An aspartate in a loop, with a valine just before it and an arginine and a leucine just after, lay at the centre of the site on this target, an ArnR1-like winged helix-turn-helix domain-containing protein from Thermoprotei. A helix bearing charged and aliphatic side chains bordered the loop, as did a stretch of β-strand. The binder was an antibody Fv. All structures and binding effects described here were computed, and none was measured.

Target sequence: MNPREKLLAMLKAMVDRLVSPSDVIASTGLPRYEVLAAFHVFEALGIVKRVYSRGNYRLYQLTEEGVKLLKALEKKGDIKIDVEEVSIEAQEGEATISVEA

Starting Fv: VH: QVQLQESGPGLVKPSETLSLTCTVSGYSSISFYSWGWIRQPPGKGLEWIGSILRDGKTYYNPSLKTRVTISVDTSKNQFSLKLSSVTAADTAVYYCARLLRHYKPSAGITTFILQIWGQGTMVTVSS VL: QSALTQPPSASGSPGQSVTISCTGTSSDIGKFDSVSWYQQHPGKAPKLMIYEVSIRNSGVPDRFSGSKSGNTASLTVSGLQAEDEADYYCSSTDSSRNIVFGGGTKLTVL

Numbering runs sequentially along each chain. Binder residues are marked VH or VL, and unmarked residues belong to the target. Each variant was built from and compared with the parent, the best design up to that point.

In the starting model, VH R101 of CDR-H3 formed a salt bridge with D16 and backbone hydrogen bonds with D16 and L18. VH L100, VH H102 and VL Y51 gathered around L18. CDR-H1 lay along the helix carrying E64, V67, L70 and K71, while VL I55 reached the strand at Y52.

For binding to the target, the swap VH S106G was predicted to be neutral. Neither the serine nor the glycine made a lasting contact, so this CDR-H3 hydroxyl appeared dispensable. The parent was kept.

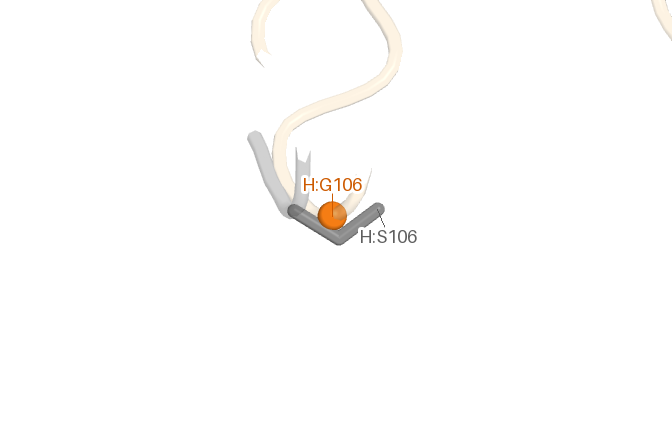
VH S106G, with no target residue near enough to draw; close-ups show the old side chain in gray, the new one in orange and target residues in blue. In every panel, a dashed line is a polar contact in that particular model; only those that persist from model to model count as bonds in the text.

VH Y27G with VH L100Y gave a much worse predicted binder. In the parent, VH Y27 rested against E64, and VH L100 fitted among R17, L18 and Q61. The variant could not be placed reliably on the target. Glycine removed a ring from CDR-H1, and tyrosine may have crowded the leucine's space, but the two effects could not be separated.

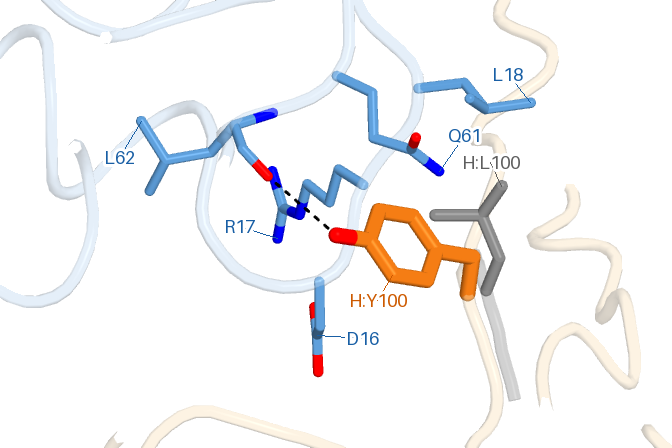
VH L100Y beside target residues D16, R17, L18, Q61 and L62.

According to the structural model, VH R54E with VH Q115N greatly decreased binding. VH R54 of CDR-H2 had touched V15, and VH Q115 of CDR-H3 had hydrogen-bonded to Q61; with the swaps, no dependable complex emerged. A glutamate near D16 could be repelled, and the shorter asparagine might not reach Q61. Either or both may have been responsible.

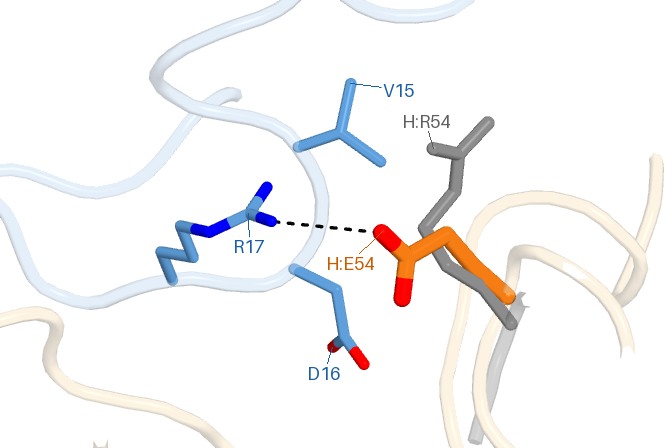
VH R54E with target residues V15, D16 and R17.

For VH L99P, the prediction was essentially no effect on binding. Leucine only grazed D16, and proline did the same. Although proline restricts the backbone, CDR-H3 apparently accommodated it here. With nothing gained, the swap was set aside.

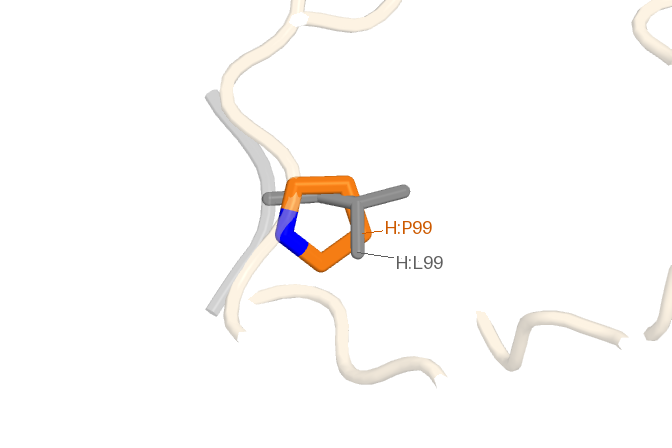
VH L99P, with no target residue within drawing distance.

The VH K104I variant had predicted binding on par with that of the parent. Neither side chain at this CDR-H3 position engaged the target steadily. Contacts did shift in CDR-H1: VH F32 gained E74 but lost V67, VH Y33 gained V15 and D16, and VH S28 lost its hydrogen bonds to E64. The starting design remained the parent.

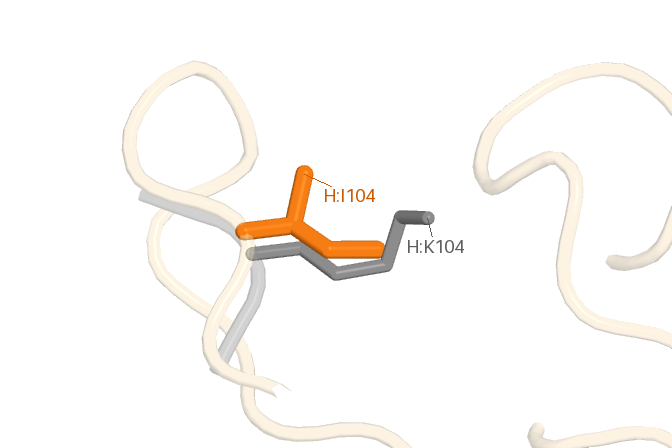
VH K104I, with no target residue close enough to show.

The VL Y51K variant was modelled as by far the weaker binder. This framework tyrosine had lain against L18, and with lysine in its place the model found no trustworthy arrangement. A broad ring can cover an exposed leucine, whereas a flexible, charged chain does so poorly, which probably explained the loss. The tyrosine stayed.

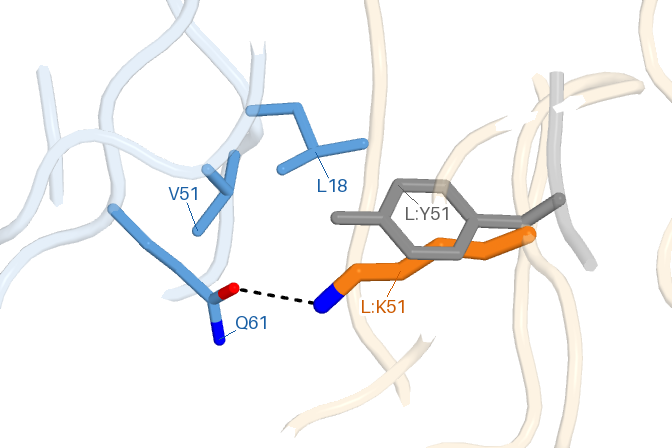
VL Y51K with target residues L18, V51 and Q61.

Together, VH S28E and VL S34G were predicted to be highly beneficial. VH S28 had hydrogen-bonded to E64, whereas the glutamate only brushed K71. VL position 34, in CDR-L1, made no stable contact before or after. Nearby, VH Y27 gained a contact with V67 and a backbone hydrogen bond to K71, VH F32 reached E74, and VH Y33 gave up its hydrogen bond to E64. CDR-H1 seemed to have settled differently along the helix, perhaps because an acidic side chain suited the vicinity of K71 better than that of E64. Neither swap was tested alone, so the credit belonged to the pair. This variant became the parent.

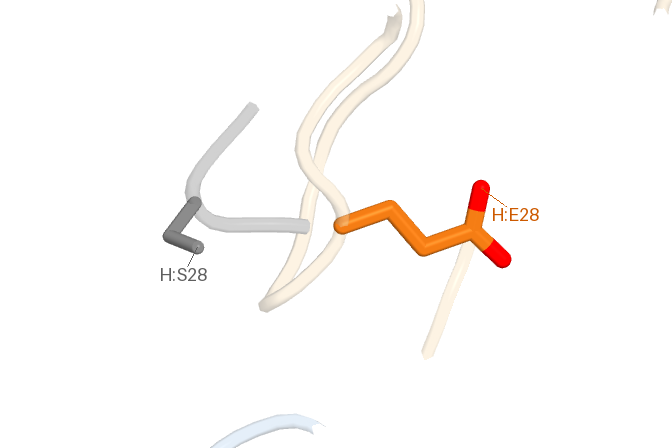
VH S28E, with the old binder laid onto the new pose and no target residue near enough to draw.

VH F32L with VH L100A made a far worse binder in the prediction. VH F32 had spanned V15, V67, L70, K71 and E74, and VH L100 had met R17, L18 and Q61. The variant had no reliable pose. Both swaps reduced hydrophobic bulk at the interface, a plausible cause that could not be assigned to either one.

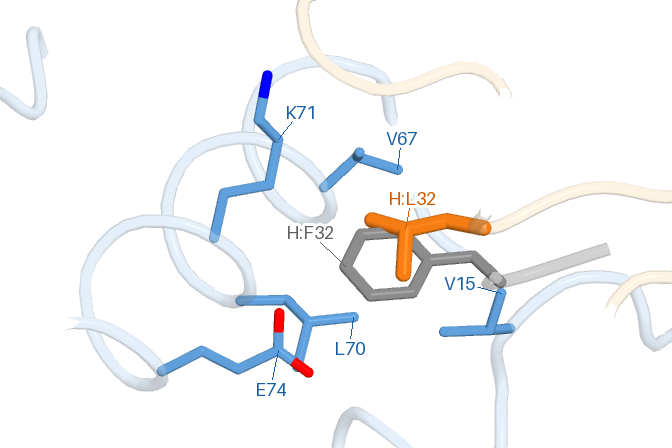
VH F32L among target residues V15, V67, L70, K71 and E74.

In the model, VH F32G sharply decreased binding. Where the ring had bridged V15 and the helix, glycine made only glancing contact with V15 and D16. VH R54 also lost its contact with D16. This single swap suggested that the ring both covered a hydrophobic patch and helped hold neighbouring residues in place. The parent was retained.

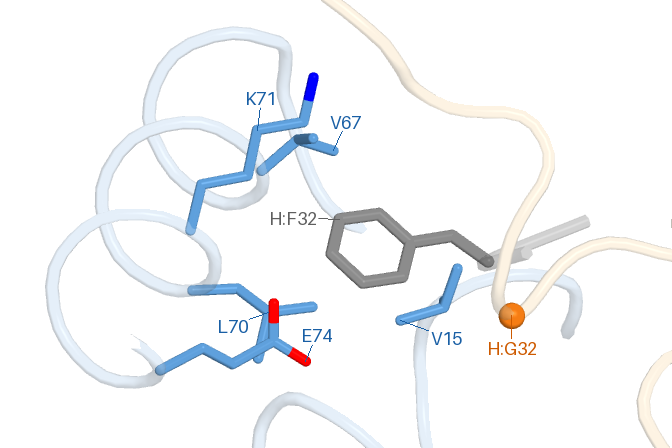
VH F32G with target residues V15, V67, L70, K71 and E74.

The prediction for VH H102I was a steep reduction in binding. The histidine had sat against L18 and L59, and the isoleucine variant could not be docked with confidence. Hydrophobic neighbours thus did not guarantee that a more hydrophobic residue would fit. The flat imidazole may have suited a space that a β-branched chain did not, and it was kept.

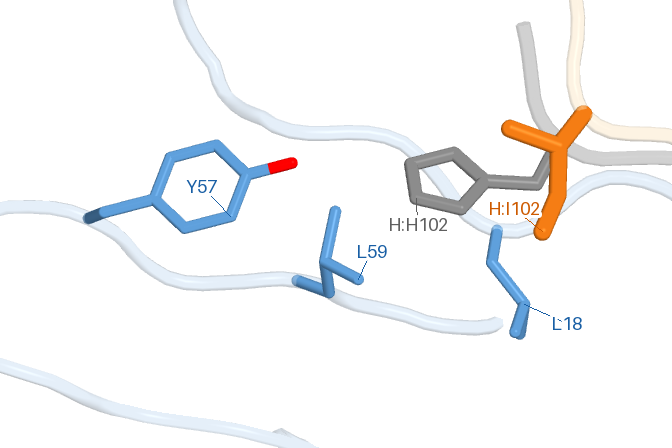
VH H102I near target residues L18, Y57 and L59.

The computed binding of the VH F32Y variant was stronger than that of the parent. Tyrosine preserved the ring's contacts with V15, V67, L70 and E74, though not with K71, and added a hydrogen bond to E74. The likely advantage was a hydroxyl positioned to meet a carboxylate at the rim of the hydrophobic patch. The variant became the new parent.

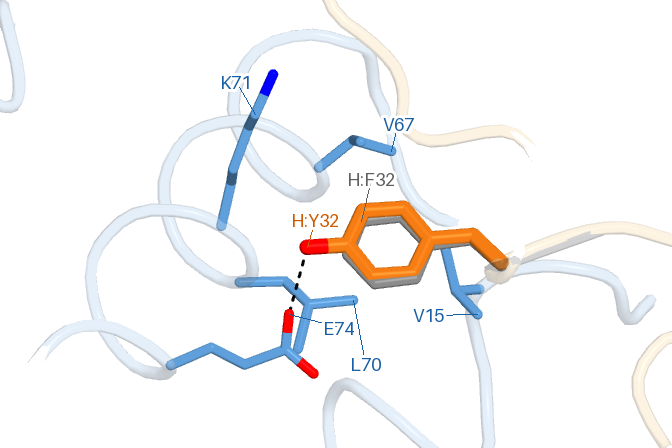
VH F32Y with target residues V15, V67, L70, K71 and E74.

The VH Y32V variant was predicted to be much the weaker binder. Valine touched V15 and K71 but did not reach V67, L70 or E74. VH Y27 also lost its contact with K68 and its backbone hydrogen bond to K71, and VH R54 lost a salt bridge with D16. A small hydrophobic group apparently could not replace the ring, and the swap was dropped.

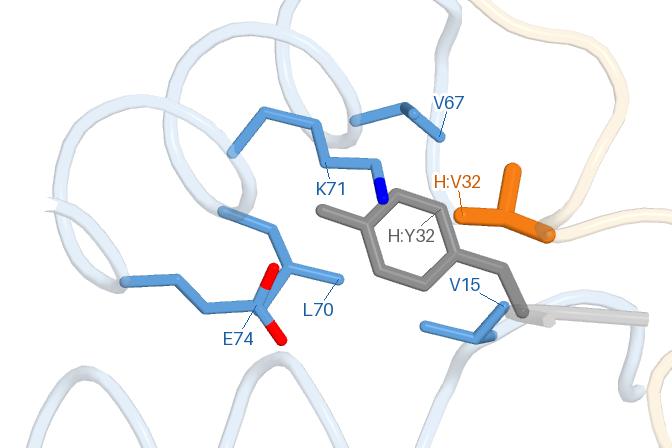
VH Y32V with target residues V15, V67, L70, K71 and E74.

VH K104I, now made in the current parent, was predicted to be beneficial. Again neither lysine nor isoleucine held a target contact, and the only change elsewhere was that VH Y27 left K68. The contacts did not explain the gain. Since the same swap had been neutral earlier, its effect may have depended on the surrounding sequence. It was carried forward.

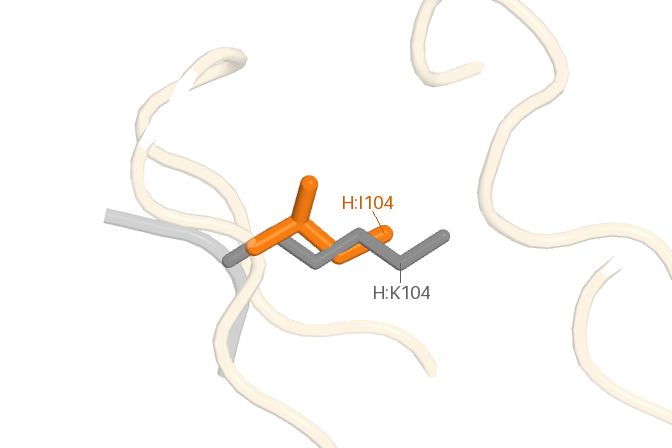
VH K104I, with no target residue near enough to appear.

VH Y32E yielded a worse predicted binder. The tyrosine's contacts across the patch and its hydrogen bond to E74 gave way to a carboxylate near the like charge of E74. VH S34 gained a hydrogen bond to D16 and VH R54 a contact with V15, but these evidently did not compensate. Repulsion may have contributed, although loss of the ring was the feature shared with the glycine and valine variants. Tyrosine was retained.

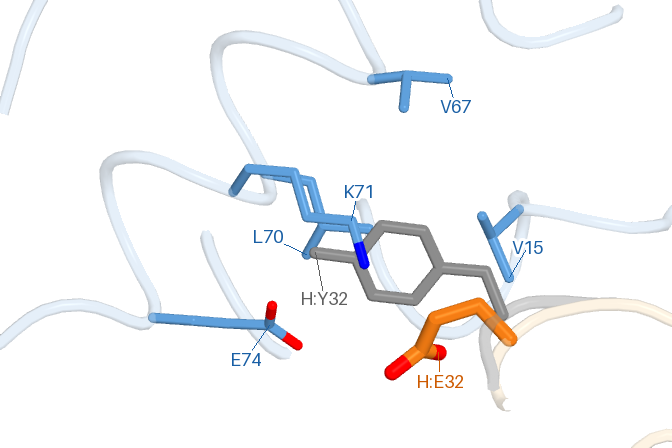
VH Y32E with target residues V15, V67, L70, K71 and E74.

According to the model, VL S54N with VL I55N, both in CDR-L2, markedly decreased binding. VL S54 had skimmed Y52, and its replacement skimmed Y52 and the target's R54. VL I55 had nestled against V51 and Y52, whereas asparagine kept only Y52. VL Y51 lost a hydrogen bond to Q61, while VH L100 gained contact with D16. A polar amide would be a poor partner for V51, but neither swap was isolated. The parent stood.

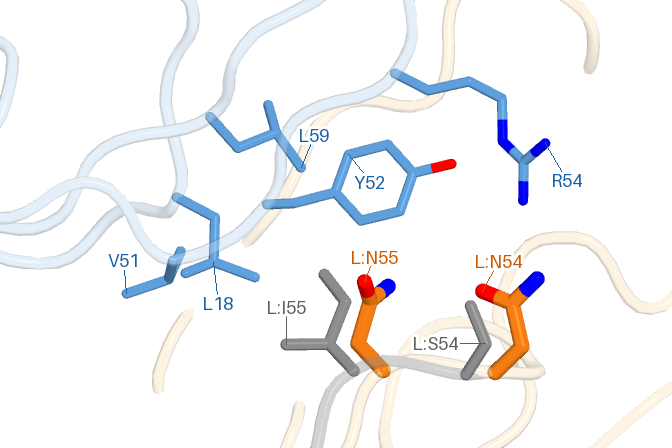
VL I55N and VL S54N with target residues L18, V51, Y52, R54 and L59.

The best design overall carried VH S28E, VH F32Y, VH K104I and VL S34G. Its interface was modelled with confidence, and its predicted binding was far better than that of the starting Fv.

Final Fv: VH: QVQLQESGPGLVKPSETLSLTCTVSGYESISYYSWGWIRQPPGKGLEWIGSILRDGKTYYNPSLKTRVTISVDTSKNQFSLKLSSVTAADTAVYYCARLLRHYIPSAGITTFILQIWGQGTMVTVSS VL: QSALTQPPSASGSPGQSVTISCTGTSSDIGKFDGVSWYQQHPGKAPKLMIYEVSIRNSGVPDRFSGSKSGNTASLTVSGLQAEDEADYYCSSTDSSRNIVFGGGTKLTVL

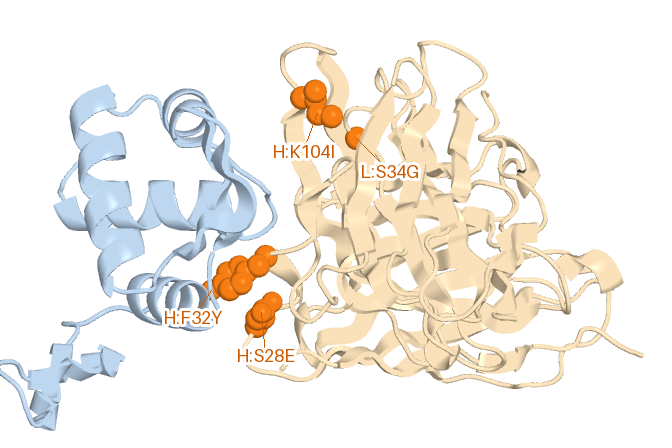
The final complex, with the target in pale blue, the binder in pale orange and side chains that differ from the start as orange spheres.

For this target, the predictions favored an aromatic ring at VH 32 across V15, V67 and L70, preferably tyrosine, which could also hydrogen-bond to E74. Around L18 they favored tyrosine at VL 51 and histidine at VH 102. In the final model, VH R54 and VH R101 formed salt bridges with D16, and VH R101 paired with the loop's backbone, although neither arginine was tested by a swap of its own. Paired swaps gave more tentative support for keeping VH Y27 on the helix, VH L100 beside L18, VH Q115 bonded to Q61, and a hydrophobic VL I55 against V51 and Y52. The pair VH E28 and VL G34, and VH I104 in the later background, were favored despite little direct contact. The predictions argued against small or acidic residues at VH 32, lysine at VL 51 and isoleucine at VH 102.